An aspartate projects from one helix of this putative pre-16S rRNA nuclease from Eubacteriales, right beside a phenylalanine, and a nanobody was modelled against that surface. All structures here are computed, and whether an edit helped or hurt binding was predicted, never tested experimentally.

Target sequence: MIMMSVDYGDVRTGVAFCDKSEVLASPYGVIHESYQPKLVQKLAKIAAEKGAQKIIVGLPVNMDGSYGFRCDACRELGKMLQETSGIEVDYQDERLTTVIAHDFLSANNVKGKKRKEKVDAVSAVLILQSYIDKNK

Starting nanobody: DVQLVESGGGLVQAGGSLGLSCAASGTISNNASRGWYRQAPGKQREMVATSSASGHTVYADSAKGRFTISRDNAKNTVYLQMNSLKPEDTAVYYCNYLRMTGELGARSYWGQGTQVTVSS

Computed backbone of the complex, before any changes:
């Protein structure tokens, strides 16, 4: 199944894809958009153009397992995405993916001003890979 | 290609301990994240413990204080020491390596799993 993942952020949103083999999750990029309805339109367009059959929205669950207002915002985004795109939306707990993303970038010598964008893109990759892994 | 082989599973009484190990064969970059997942019957696979590429450790809430992940990069081996085991820890335990590919993609590698059964 071709799937798209979304790491929703206030100003930067990471996007990743896998192909039908569901083996490799790859970064698509980062969308700079702070207005959620416009972000949803951009994401739905990308999903349609790439042929996504499912969209995975990361849930920033608090480390104690509780759900904060950030999780509510991500669920709202996912609901709007499903309504706008007609593509099935599912969710993935993303606790610690950002920490792991930073480690991957450091271990792969990623530096400079673009590191924040690469962290967001890699976080979307890790969200998608975690979803693939738990549905084995 | 990478092959992962888990060992150390078995039957243990509640309150007991088990040590799991996972040896990797083939070429694995030291920048891989290494971890343990488990899957109980009828449940989704869940992360138990992860040692990041830099050696930072992360535990699921259910494992904190009872389980310890460690790694030996020279032997390409990751370990999970499980103490104070409970019946709800009964599952197949899977070794996982998560590595970044070129162009910042990611790919997971899995072992075949080892059964851990905790009797009451």
């Amino acid at each position: 199944m071709i799937m798209m993942s979304v790491d929703y952020g206030d100003v930067r949103t990471g996007v990743a894809f896998c192909d039908k083999s569901e083996v490799l999750a790859s970064p698509y990029g980062v969308i700079h958009e702070s207005y959620q309805p416009k972000l949803v339109q951009k994401l739905a367009k990308i999903a349609a153009e790439k042929g996504a059959q499912k969209i995975i929205v990361g849930l920033p669950v608090n480390m104690d397992g509780s759900y904060g207002f950030r999780c509510d915002a991500c669920r709202e985004l996912g609901k709007m995405l499903q309504e706008t795109s007609g593509i099935e939306v599912d969710y993935q707990d993303e606790r610690l993916t950002t920490v792991i993303a930073h480690d991957f970038l450091s271990a792969n010598n990623v530096k400079g001003k673009k590191r924040k964008e690469k962290v967001d893109a890699v976080s979307a990759v890790l969200i998608l890979q975690s979803y693939i892994d738990k549905n084995k | 290609d990478v092959q992962l082989v888990e060992s150390g599973g078995g039957l243990v009484q509640a309150g007991g301990s088990l040590g799991l190990s996972c040896a990797a064969s083939g070429t694995i970059s030291n920048n891989a994240s290494r971890g343990w997942y488990r899957q109980a019957p009828g449940k989704q696979r869940e992360m138990v413990a992860t040692s990041s590429a830099s050696g930072h450790t992360v535990y699921a809430d259910s494992a904190k204080g009872r389980f310890t992940i460690s790694r030996d990069n020279a032997k390409n081996t990751v370990y999970l020491q499980m103490n104070s085991l409970k019946p709800e820890d009964t599952a197949v335990y899977y070794c996982n390596y998560l590595r970044m590919t070129g162009e910042l993609g990611a790919r997971s590698y899995w072992g075949q799993g080892t059964q851990v059964t905790v009797s009451s």

Both chains are numbered sequentially, without an antibody scheme. At the start, the binder's CDR2 hydrogen-bonded to that aspartate, D103, while CDR3 lay over the target's F104, V122 and L126, and the framework met its C-terminal end. Edited positions always belong to the binder, and the residues they touch to the target.

The first step was H56I+V58L in CDR2, where H56 grazed V99 and D103, and V58 rested on L96. No change in binding was predicted. I56 settled on V99 and L58 stayed on L96, apparently adding too little to matter, so the starting design remained the parent.

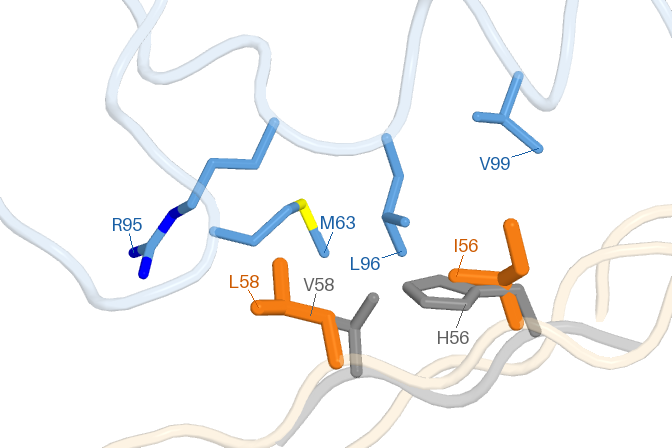
H56I+V58L near target M63, R95, L96 and V99, with the old binder overlaid on the new pose, old side chains gray, new ones orange and target residues blue. Each close-up shows one of several predicted models, with close polar atoms joined by dashes; the text goes by what most predictions agree on, which may be fewer bonds.

R99F replaced a CDR3 arginine that only brushed F104. The edit was predicted to be harmless, but was not kept. The new ring found no lasting partner, and although the binder's L98 picked up Q129, position 99 seemed peripheral.

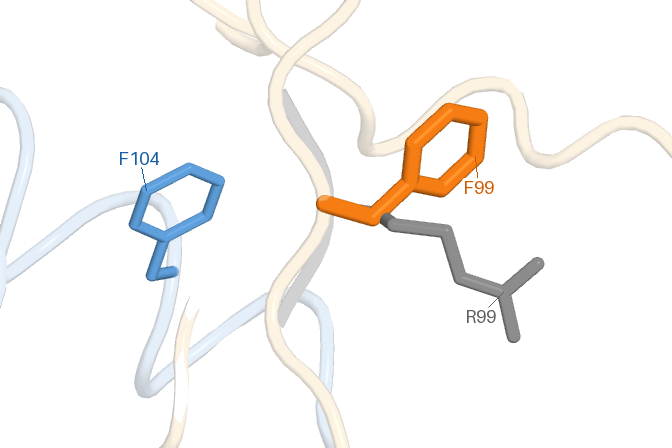
R99F beside target F104.

In CDR1, S33V changed a serine also at the fringe of F104. It ranked level with the parent. Valine did pack against the aromatic ring, but the contact brought no evident benefit.

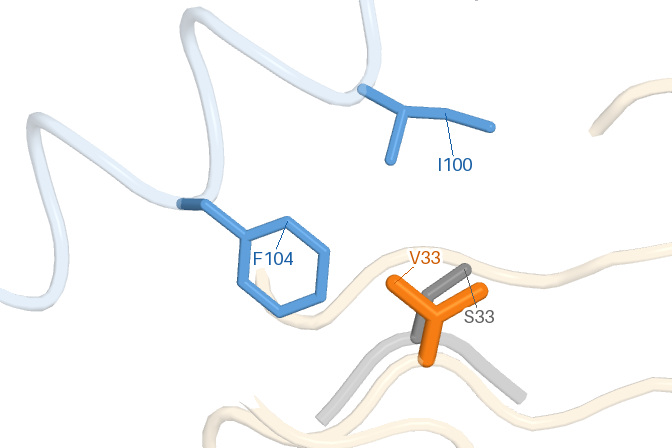
S33V with target I100 and F104.

S33G+S108N altered that same serine and another, in CDR3, that hydrogen-bonded to D133. The pair was predicted to impair binding severely, and no reliable pose emerged. Glycine may have loosened CDR1, or asparagine may have been too long for the bond to D133; the two effects could not be separated.

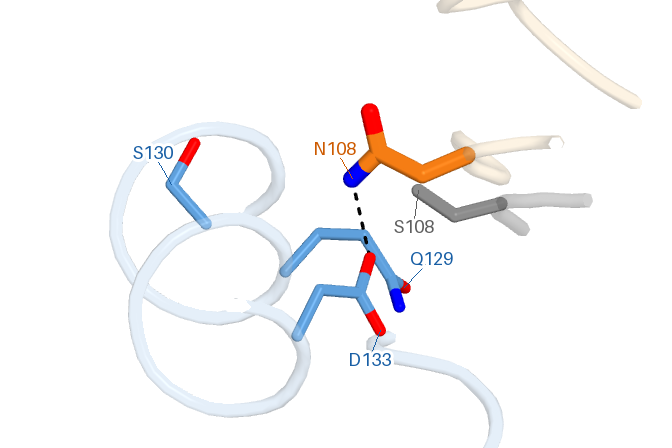
S108N near target Q129, S130 and D133.

Next came S52F+L98I. In CDR2, S52 hydrogen-bonded to D103 and sat against it, while in CDR3, L98 lay on F104 and L126. A large drop in affinity was expected, and the binder could not be placed with confidence. A bulky ring with no hydroxyl would suit the carboxylate poorly, though the earlier branching of isoleucine may also have cost something.

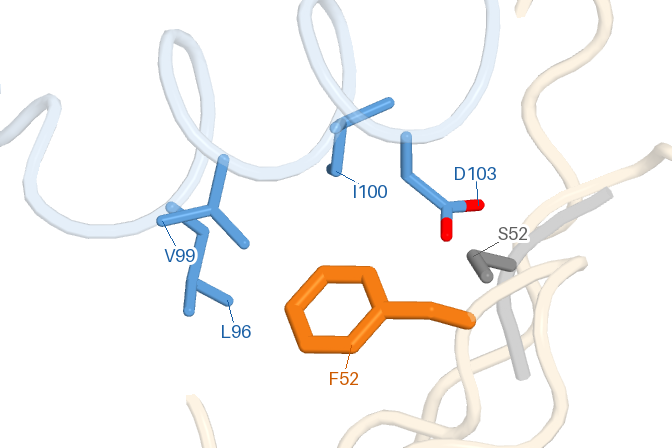
S52F among target L96, V99, I100 and D103.

S52D changed that partner of D103 on its own. It was predicted to destabilize the complex strongly. There was no trustworthy pose to inspect, but swapping a hydrogen-bond donor for a carboxylate probably set two negative charges against each other.

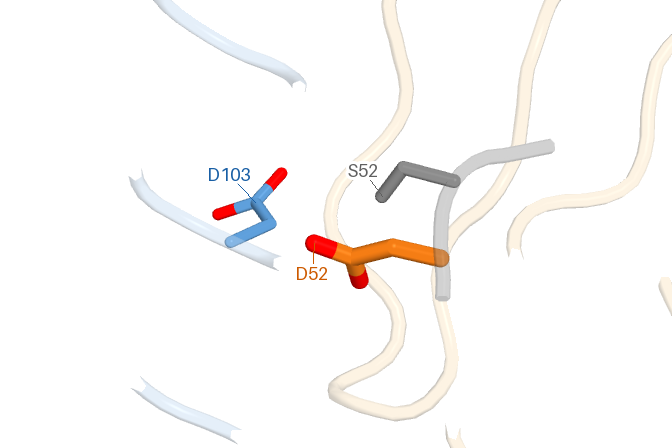
S52D and target D103.

S54P+L98S took the other CDR2 serine bonded to D103, along with the leucine on F104 and L126. This design ranked far lower and left the pose uncertain. Proline has neither a hydroxyl nor a backbone NH to donate, and serine offers little to a greasy patch, so either edit could have been responsible.

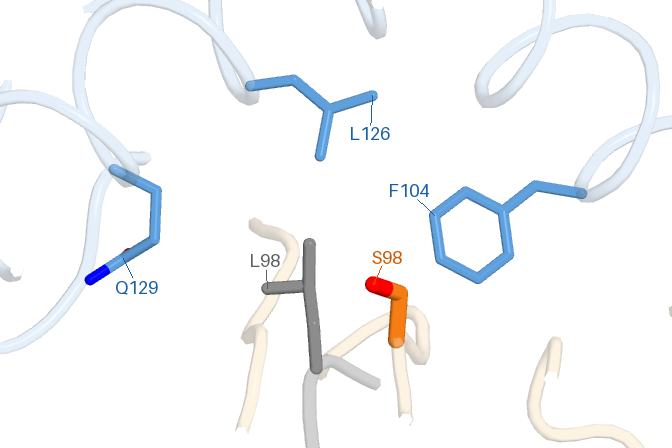
L98S near target F104, L126 and Q129.

At the base of CDR3, N96Y replaced an asparagine that hardly reached D133. Affinity was expected to stay much the same. Despite its length, tyrosine made no persistent contact with the target.

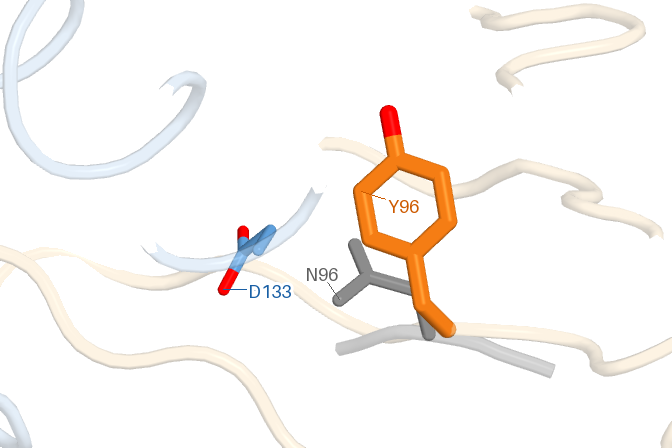
N96Y with target D133.

L104Y enlarged a CDR3 leucine lying on K118 and V122. The predicted effect was neutral. Tyrosine kept both contacts and added L105, and the binder's K64 bonded to the backbone of M63, but its T101 left L24. Gains and losses may have cancelled.

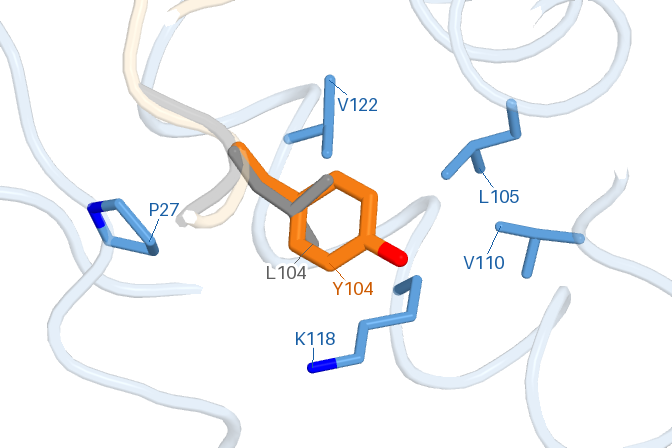
L104Y amid target P27, L105, V110, K118 and V122.

V58F returned to the CDR2 valine on L96. This edit was predicted to improve binding, and the design became the parent. Phenylalanine spanned L96 and M63, while the binder's S52 packed less closely on D103. Leucine at 58, tried alongside H56I, had packed on L96 alone, so the ring's reach to the nonpolar methionine likely made the difference.

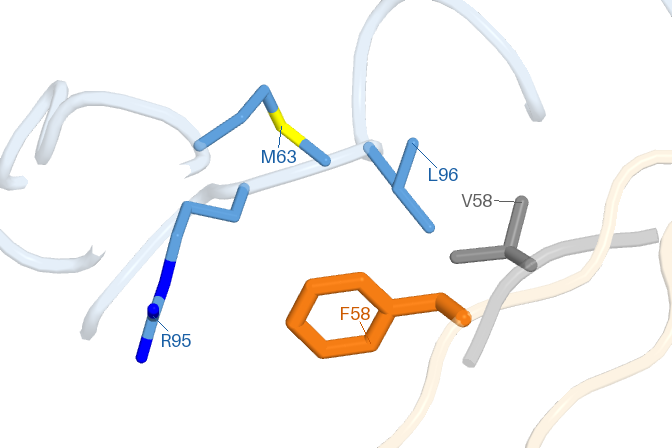
V58F with target M63, R95 and L96.

On that parent, G105F put a side chain on a CDR3 glycine that skimmed L24 through P27, as well as V125. It was predicted to be harmful. The ring packed on L24, S26 and P27, and the binder's M100 gained V125, yet its T101 lost L24 and its W110 lost K136. The loop may have needed glycine's small size or flexibility to lie so near the target's strand.

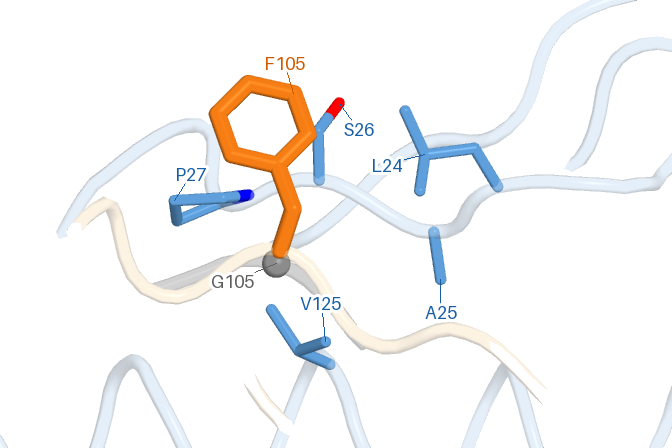
G105F against target L24, A25, S26, P27 and V125.

L104F+R107K combined two CDR3 edits, at the leucine on K118 and V122 and at an arginine resting on V23. Together they were expected to reduce affinity. The phenylalanine added L105 and V110 and the lysine still met V23, so the contacts offered no explanation.

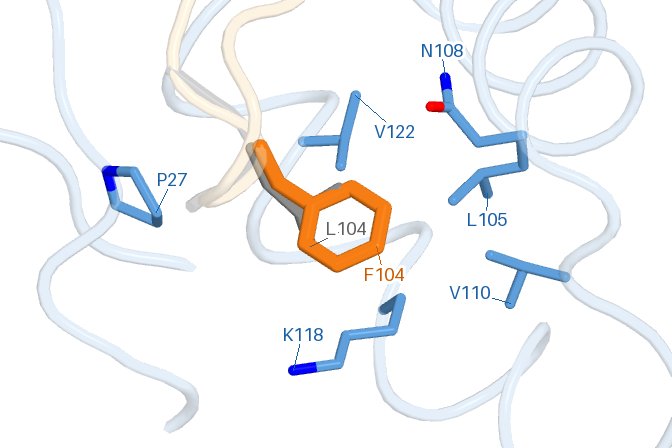
L104F amid target P27, L105, N108, V110, K118 and V122.

R107K was then made alone, at the arginine on V23. It too ranked lower than the parent. Lysine merely grazed V23, L24 and Q129, and the binder's T101 lost L24. Since the charge was unchanged, arginine's length or flat guanidinium group probably mattered, and this edit could account for the preceding loss without implicating L104F.

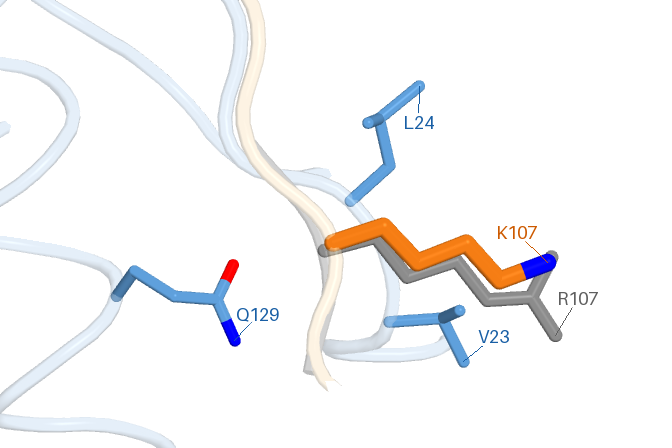
R107K near target V23, L24 and Q129.

S52T+S54R changed both CDR2 serines bonded to D103, S54 now doing so through backbone and side chain. The complex was predicted to be about as stable as before, and the parent stayed. Threonine preserved the hydroxyl bond, while arginine kept the backbone bond, lay along D103, S106 and A107, and bonded to S106. The binder's A53 also bonded to D103 and its H56 left V99. Keeping donors around the aspartate plausibly explained the tolerance.

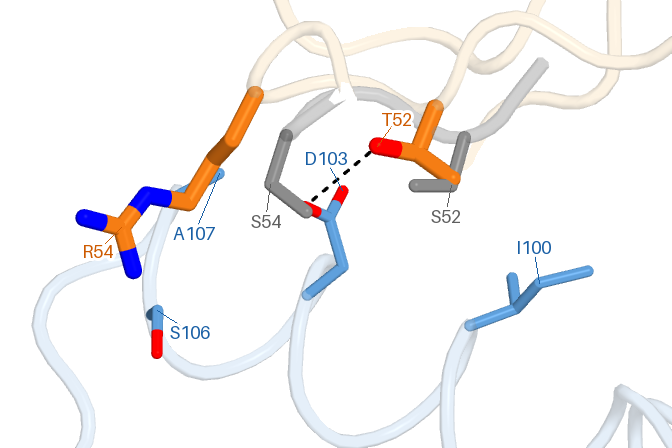
S52T+S54R with target I100, D103, S106 and A107.

S33I enlarged the CDR1 serine, which in this parent sat against F104. The prediction was for impaired binding. Isoleucine touched both I100 and F104, and the binder's N31 and A53 gained hydrogen bonds, but its H56, M100 and T101 lost V99, V122 and L24, respectively. Valine had been tolerated in the earlier parent, so the extra carbon may have nudged the other loops off their seats.

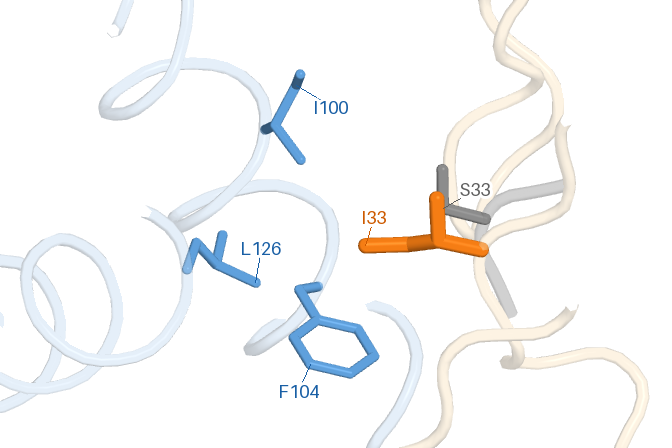
S33I beside target I100, F104 and L126.

R99I revisited the CDR3 arginine at the edge of F104. Predicted binding was essentially unchanged. Like phenylalanine before it, isoleucine found no stable contact, although the framework's Q44 came to rest on K134.

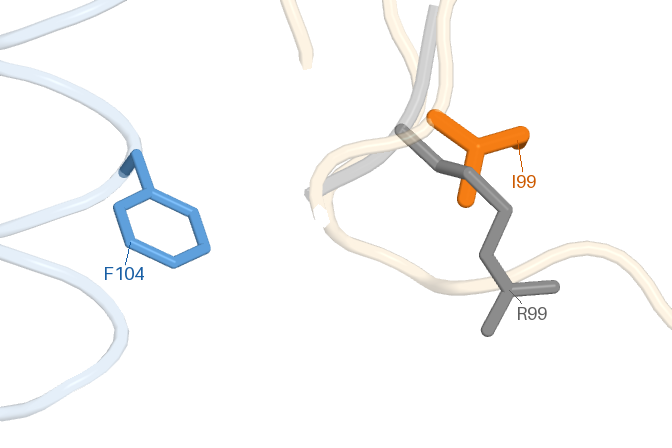
R99I beside target F104.

A32I+S54R paired a CDR1 alanine that scarcely met F104 with the CDR2 serine doubly bonded to D103. The combination was expected to enhance affinity and was carried forward. I32 packed on F104 and L126, and R54 formed a salt bridge with D103, kept the backbone bond and lay on S106 and A107. The binder's A53 and H56 also bonded to D103, while contacts with V99, L24 and Q129 were shed. Filling the hydrophobic patch and pairing the charge were both plausible gains. S54R had been neutral with S52T, but neither of the present edits was tested alone.

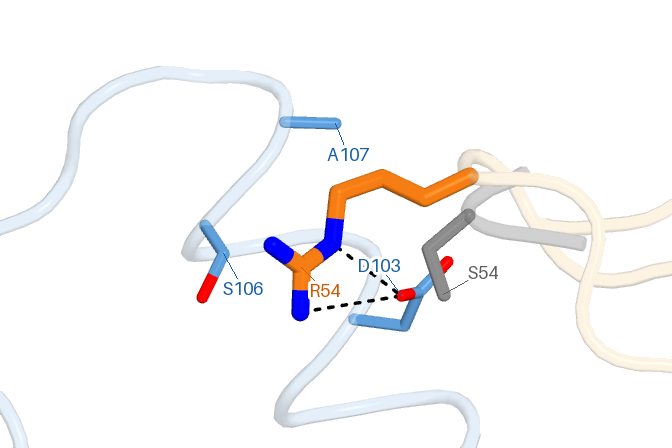
S54R with target D103, S106 and A107.

From this new parent, A106V+R107K altered the CDR3 alanine whose backbone bonded to that of A25, and the arginine on V23. The pair was predicted to destabilize the complex greatly. Valine packed on V125, L126 and Q129 but the backbone bond vanished, and lysine only brushed L24. The binder's I32 also came off F104 and L126, and its R45 off K136. R107K had been unfavorable alone, and the branched valine may have deepened the loss by prying the loop from the strand.

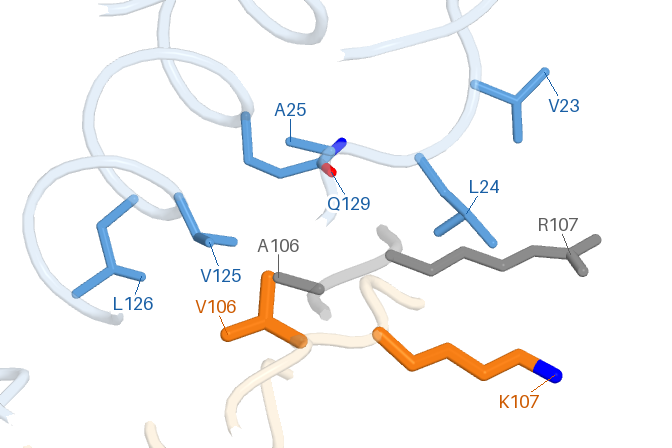
A106V+R107K near target V23, L24, A25, V125, L126 and Q129.

The best design overall carried A32I+S54R+V58F. It ranked far higher than the start, with moderate confidence in its modelled interface.

Final nanobody: DVQLVESGGGLVQAGGSLGLSCAASGTISNNISRGWYRQAPGKQREMVATSSARGHTFYADSAKGRFTISRDNAKNTVYLQMNSLKPEDTAVYYCNYLRMTGELGARSYWGQGTQVTVSS

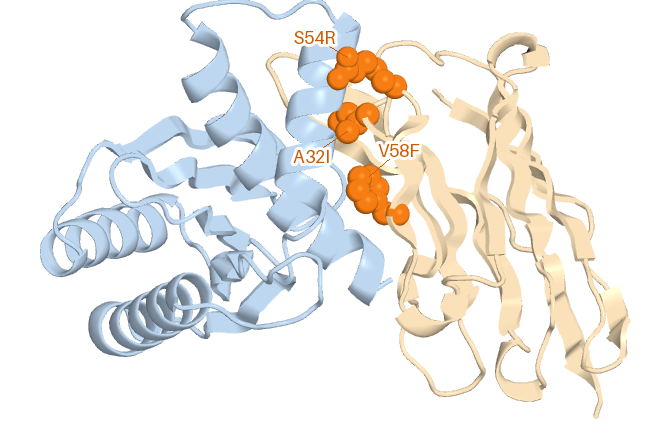
The final complex, with the target pale blue, the binder pale orange and the side chains changed from the start as orange spheres.

For this target, the predictions favored a ring of hydrogen-bond donors around D103: a small hydroxyl at binder position 52, the backbone at 53 and 54, histidine at 56 and, at least in company with I32, arginine at 54. Nearby, they favored an aromatic at 58 over the target's M63 and L96, and nonpolar side chains at 32, 100 and 104 across its F104, L126 and V122. The best design also retained L98, and S108 bonded to the target's D133, though neither was varied alone.

Along the target's V23 to P27 stretch, the preference was for glycine at binder position 105, arginine at 107 and probably alanine at 106 with its backbone bond intact. The things to avoid were an acid at 52, a ring at 105, isoleucine at 33, lysine at 107 and, less certainly, bulk at 52 or proline at 54. Edits at 96 and 99 made little predicted difference, and added contacts often brought no predicted gain when others were lost in exchange.